Varying a nanobody against a STAS domain-containing protein

Our target is a STAS domain-containing protein from Silvanigrellales.

Its sequence, which may cover just one domain: MEVVVNNTTIEFSGLLNEESSIEVIRKGLEQAFANSKDKVIRLDFSKVKRANSCGILAWYKILDGFKDGKCIYVNVPRWLVEQFNISDFLSDKTLVESIQANFYCPSNDTHETLLLTLGKEIPILDNYDDFSLVLKNKDGLDLEIDFEPNEYFYFIASNSKRFKGEAA

The starting nanobody, numbered sequentially rather than by an antibody scheme: EVQLVESGGGLVQPGGSLTLSCAASGSTIPVDNLAWYRQAPGKKRELVAGIDIPLRTKYADSVKGRFTISRDNAKNSVYLQMNSLRAEDTAVYYCAVLTNDGDNQLHWGQGTLVTVSS

A model of the two together, with the target as the first chain:
Amino acid sequence: MEVVVNNTTIEFSGLLNEESSIEVIRKGLEQAFANSKDKVIRLDFSKVKRANSCGILAWYKILDGFKDGKCIYVNVPRWLVEQFNISDFLSDKTLVESIQANFYCPSNDTHETLLLTLGKEIPILDNYDDFSLVLKNKDGLDLEIDFEPNEYFYFIASNSKRFKGEAA
Amino acid sequence: EVQLVESGGGLVQPGGSLTLSCAASGSTIPVDNLAWYRQAPGKKRELVAGIDIPLRTKYADSVKGRFTISRDNAKNSVYLQMNSLRAEDTAVYYCAVLTNDGDNQLHWGQGTLVTVSS
Repeated sequence: MEVVVNNTTIEFSGLLNEESSIEVIRKGLEQAFANSKDKVIRLDFSKVKRANSCGILAWYKILDGFKDGKCIYVNVPRWLVEQFNISDFLSDKTLVESIQANFYCPSNDTHETLLLTLGKEIPILDNYDDFSLVLKNKDGLDLEIDFEPNEYFYFIASNSKRFKGEAA
Repeated sequence: EVQLVESGGGLVQPGGSLTLSCAASGSTIPVDNLAWYRQAPGKKRELVAGIDIPLRTKYADSVKGRFTISRDNAKNSVYLQMNSLRAEDTAVYYCAVLTNDGDNQLHWGQGTLVTVSS
């Protein structure tokens, strides 16, 4: 696990496991909070390939130690979206700004992963029964969603009031 | 390969109770996240309850106070205790596991039907 602090954004890379240095992660969080006037930092997990149970538990413990700040997950990889959906991984003090999602190009039978932003490509809603999104690739070809919105965005629907900034 | 087998579904009267069970193989229950989902006729599948590796639980608002998720690591099993059942709880119930020490992907059982009818 490597940690790079870029002003108020922390970029993580590698694997989140028992070999991840808790001290390196904690110091990175402290540095990012020290750079933040409003005590809001961004957590970028886009280069973390996967996590195991040891790493997940260590991350829970580290975040529990930062009670007076706010963390915003950005560039969330698909494996972490699944954590948000199935478990109580998100705390009352964490938000999500953007997530990776799979798309399919029917014109050339290819797949790609794009970054979607909450409040932009993904409206913050209580359900996604009528959600549709078509984007363009670099060649101007249609990209269709390659995921089920009610399953993939469940963590958004279940936290919609908090993500909109409404009282819980 | 992860395999999940649900059981305990059936017909029950409103206000009644059922316990659903899910036996897992190829999974490491103590270190994996587990959930129950349900799909009612004509509706999309929804999360009912989840339990994560530090044993925190998550419930859909519609089932809070009535349903309880639990796990038995020795039996490699997860349970859903359903009390005060209502007609709107009628659905196919699916066990799911997110393999934290595996592929970090969600795996599904075949489902068990629960019918709540007078």

Every structure and binding effect here is inferred by computation, and none is measured.

We begin with L34F, in the binder's CDR1, and its likely effect is that predicted binding gets far weaker. L34 only grazes the target's I86, and with phenylalanine the binder can no longer be placed reliably. So faint a contact hardly explains that; perhaps the ring disturbs the nanobody's own packing. We keep the leucine.

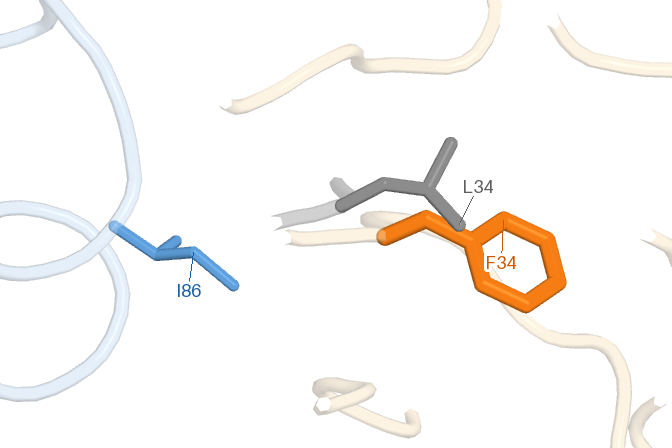
L34F near target I86, with the old side chain in gray, the new one in orange and the target in blue. These views use one predicted model apiece and draw its polar contacts as dashes; the text counts only contacts that most of the models share.

Next comes V31Y, also in CDR1. Bearing this change, the binder is predicted to bind more strongly than the start. Valine rests against the target's S53, and so does tyrosine. The broader ring may cover that spot more fully, though no new partner appears to account for the gain. We carry Y31 forward in the best design so far.

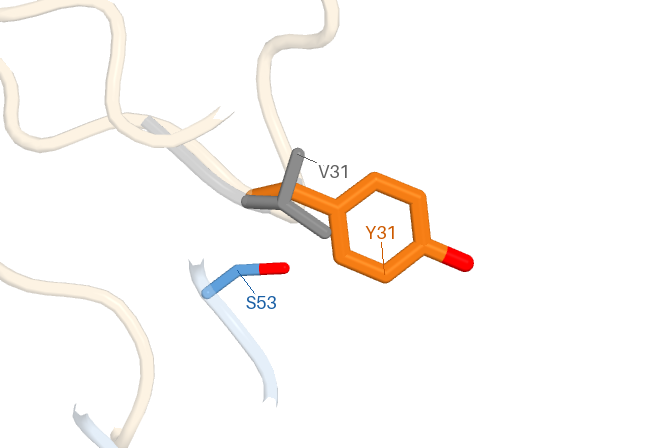
V31Y beside target S53.

Moving to CDR2, our calculations indicate that P54I favors complex formation. Proline lies against L57 and Y60 on a target helix, while isoleucine meets only Y60. Touching more residues, then, need not make a better design. Isoleucine may fit the aromatic ring better, or removing proline may let the loop relax. I54 joins Y31 in the best design so far.

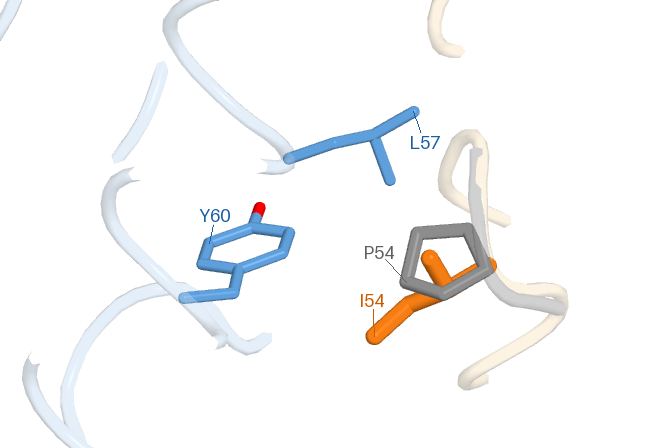
P54I with target L57 and Y60.

Here is the call for N100S, in CDR3: predicted binding is sharply down. The asparagine nestles against the target's S53 and I56 and hydrogen bonds to its Q83. With serine, no dependable model of the complex emerges. Serine is polar too, but shorter, and it plausibly cannot span this site. N100 stays.

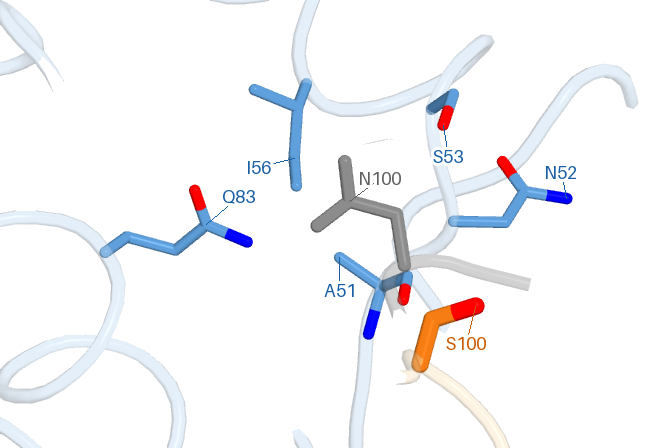
N100S among target A51, N52, S53, I56 and Q83.

Further along CDR3 we have N104E, and the expected effect is that binding gets much weaker. N104 hydrogen bonds to the backbone of the target's A51 and leans on its W79, whereas the glutamate variant finds no convincing placement. An amide can donate a hydrogen bond and a charged carboxylate cannot, which may be the trouble, along with the added length. The change is dropped.

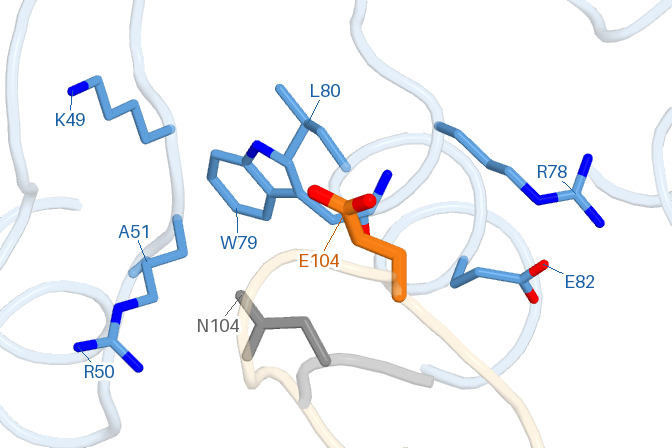
N104E laid onto the earlier design's pose, near target residues including R50, A51, W79 and E82.

Back in CDR2, the binder bearing I54F is predicted to bind less strongly than the best design so far. Isoleucine touches the target's Y60, and phenylalanine reaches both Y60 and L57. But look next door: the binder's I53 loses its own contact with L57. The ring seems to gain ground at its neighbor's expense, and we stay with I54.

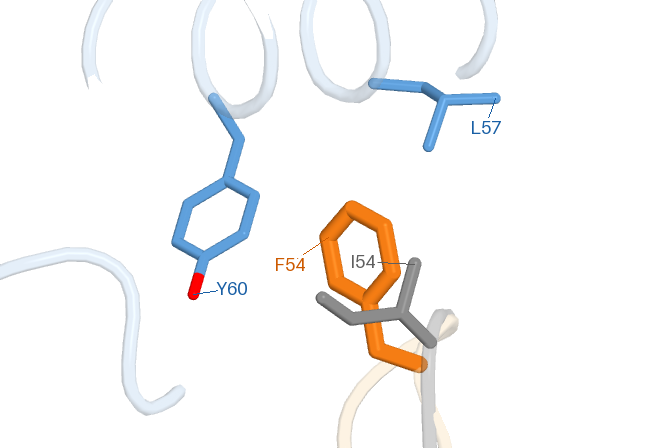
I54F with target L57 and Y60.

For N100K, in CDR3, the calculations indicate that complex formation is strongly disfavored. Where asparagine fits against the target's S53 and I56 and bonds to Q83, lysine leaves us without a trustworthy bound structure. It is long and charged, serine is short and neutral, and both fare badly, so this site probably needs the particular reach and hydrogen bonding of the amide. We keep N100.

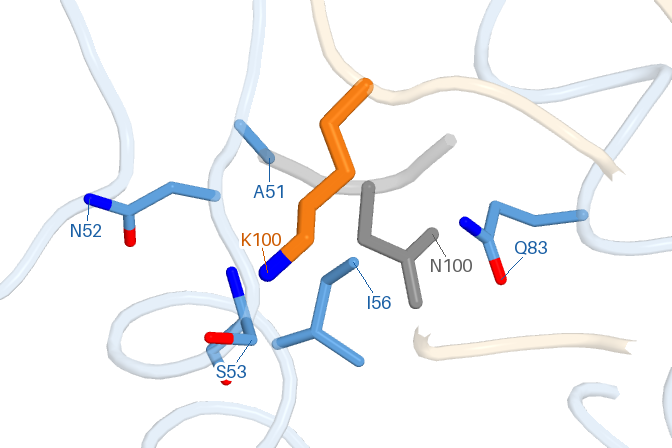
N100K laid onto the earlier design's pose, among target A51, N52, S53, I56 and Q83.

The call for I54L, in CDR2, is that predicted binding is flat. Leucine keeps isoleucine's contact with the target's Y60 and adds L57, to no clear benefit. Proline and phenylalanine also touch both, so reaching L57 does not sort these variants. A medium-sized, open-chain hydrophobic side chain appears to be what suits the position. The best design so far retains I54.

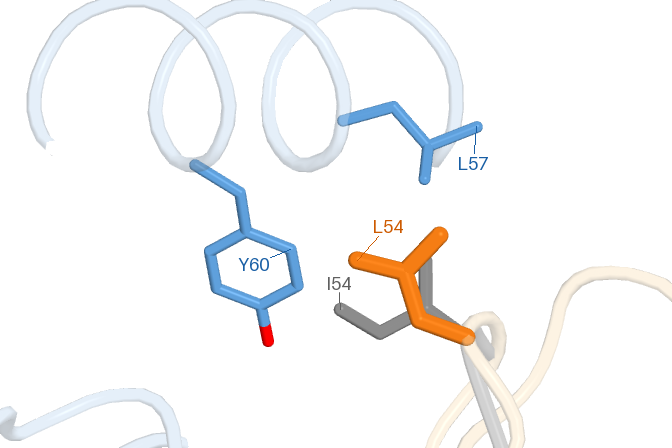
I54L with target L57 and Y60.

Now take K58Y, also in CDR2, whose likely effect is that modelled binding gets weaker. Lysine hydrogen bonds to the target backbone at N85 and S87 and lies along I86 and S87. Tyrosine instead meets the target's D88 and Y154 and hydrogen bonds to Y154 and S158. Elsewhere, binder L106 gains contact with target I86, while binder R56 loses its hydrogen bond to target Y60. Lysine's positive tip suits the backbone carbonyls exposed where a helix ends, and the new contacts apparently do not repay what is lost. K58 stays.

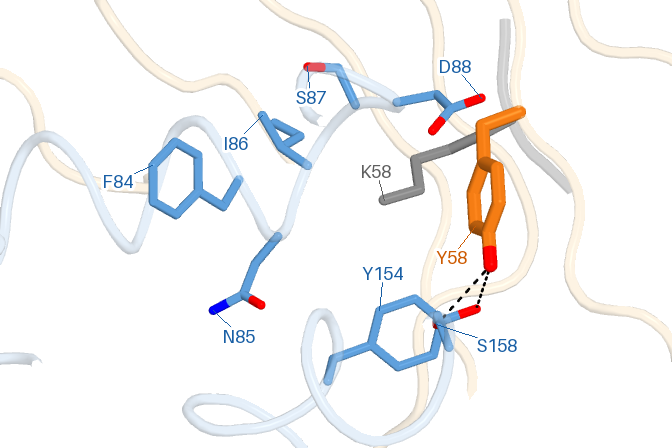
K58Y with target F84 through D88, Y154 and S158.

With N33Q in CDR1, the binder is expected to hold the target less strongly. Asparagine hydrogen bonds to the target's Q83 and touches I86. Glutamine does both, and adds a bond to Y60 and a contact with S87. Yet the binder's R56 gives up its bond to that same Y60, and its D52 loses S87. The longer amide seems to take over partners that CDR2 already serves, and we leave it behind.

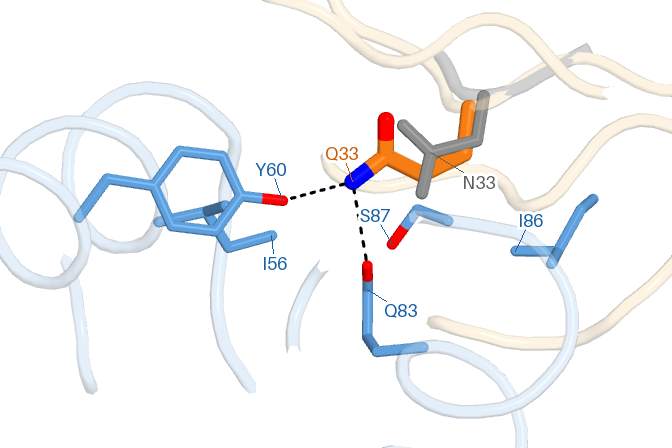
N33Q among target I56, Y60, Q83, I86 and S87.

In the next round, our calculations indicate that L34V is about neutral toward complex formation. Like leucine, valine at this CDR1 position only brushes the target's I86. Set beside the phenylalanine result, that suggests the position tolerates a smaller aliphatic residue but has no room for a ring. L34 remains.

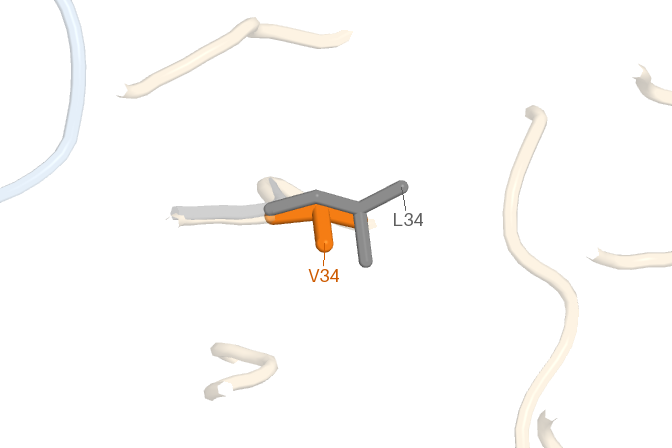
L34V, with no target residue close enough to be drawn.

Here is the call for D101W, in CDR3: computed binding is far down. Aspartate hydrogen bonds to both the backbone and the side chain of the target's S53, and with tryptophan the binder's position becomes uncertain. A small carboxylate can accept bonds from a backbone NH and a hydroxyl together, which a bulky indole presumably cannot mimic. We keep D101.

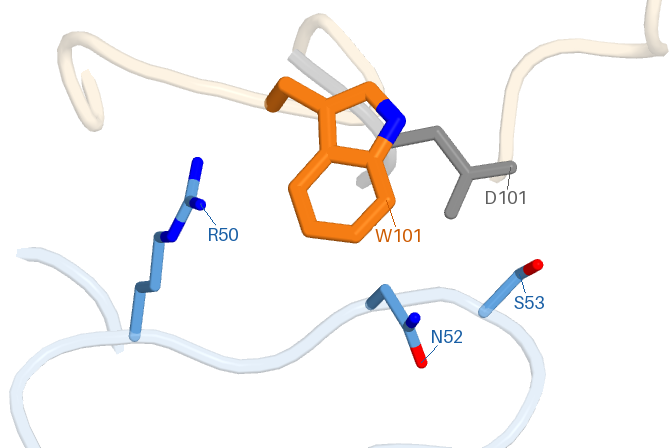
D101W laid onto the earlier design's pose, near target R50, N52 and S53.

Staying in CDR3, the predicted effect of N104H is that binding gets weaker. Histidine preserves both the bond to the target's A51 backbone and the contact with W79, and binder K58 even picks up target Y154. The contacts therefore do not explain the loss, although keeping that bond may be why histidine costs less than glutamate. N104 is retained.

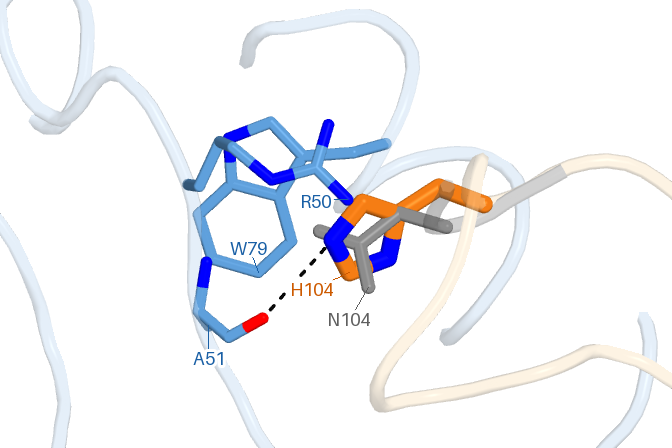
N104H with target R50, A51 and W79.

Bearing I53F, in CDR2, the binder is predicted to bind more strongly. Isoleucine sits against the target's S53 and L57, and phenylalanine holds both while extending to I56. The ring probably buries more of this largely hydrophobic helix face, and unlike the ring at binder position 54, it costs no neighbor a contact. F53 joins Y31 and I54 in the best design so far.

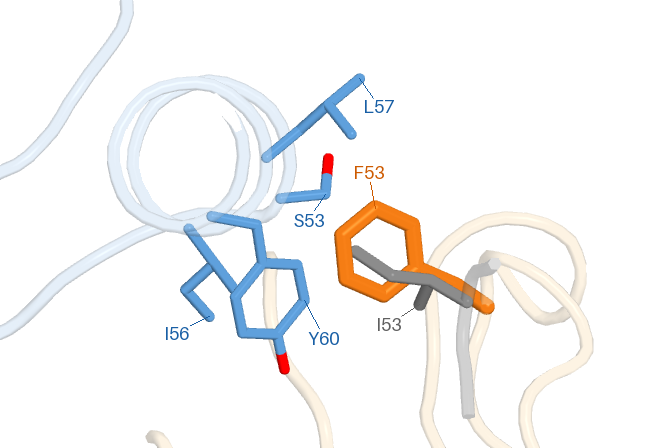
I53F with target S53, I56, L57 and Y60.

Y31V puts valine back in CDR1, and the calculations indicate that it disfavors complex formation. Either residue touches the target's S53, but with valine, binder I54 loses target Y60, and binder R56 no longer rests against target D88. So tyrosine comes out ahead in two different backgrounds, possibly because it helps seat the binder in a way that suits CDR2. Y31 stays.

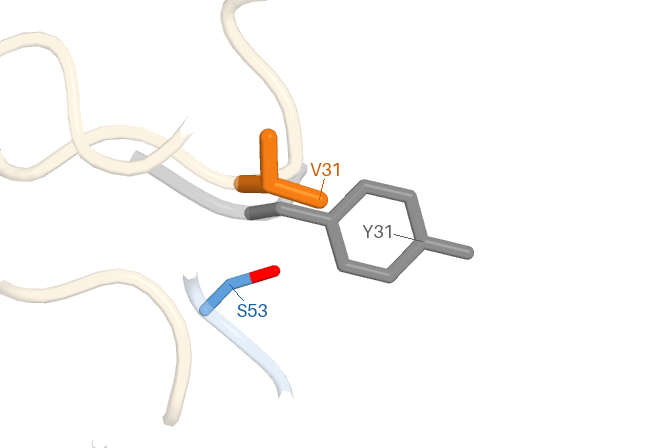
Y31V beside target S53.

The best design overall is therefore V31Y+I53F+P54I. It is predicted to bind far better than the start, with moderate confidence in the modelled interface.

Its sequence: EVQLVESGGGLVQPGGSLTLSCAASGSTIPYDNLAWYRQAPGKKRELVAGIDFILRTKYADSVKGRFTISRDNAKNSVYLQMNSLRAEDTAVYYCAVLTNDGDNQLHWGQGTLVTVSS

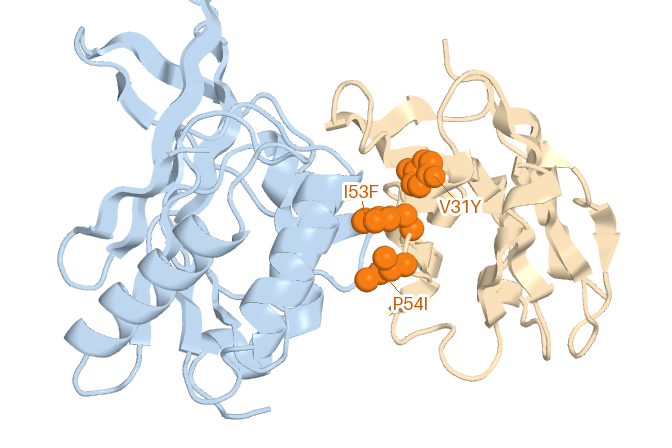
The whole final complex, with the target in pale blue, the binder in pale orange and the side chains that differ from the start as orange spheres.

So what does this target want from a binder? Along its helix from S53 to Y60, the predictions favor hydrophobic cover: tyrosine at binder position 31, phenylalanine at 53, and isoleucine or leucine at 54. Around that patch they favor closely fitted polar side chains. The binder's N33 and N100 bond to target Q83, its D101 to target S53, its N104 to the backbone of target A51, and its K58 to the target backbone at F84, N85 and S87. The model also has framework K44 and R45 forming salt bridges with target E148 and E151, and binder R56 and L98 engaging the target, though no round changes them.

What the predictions disfavor most is replacing the small polar residues of CDR3 at 100, 101 and 104, or putting a ring at binder position 34. They also argue against phenylalanine at 54, tyrosine at 58 and glutamine at 33, each of which makes new contacts while another binder residue loses one.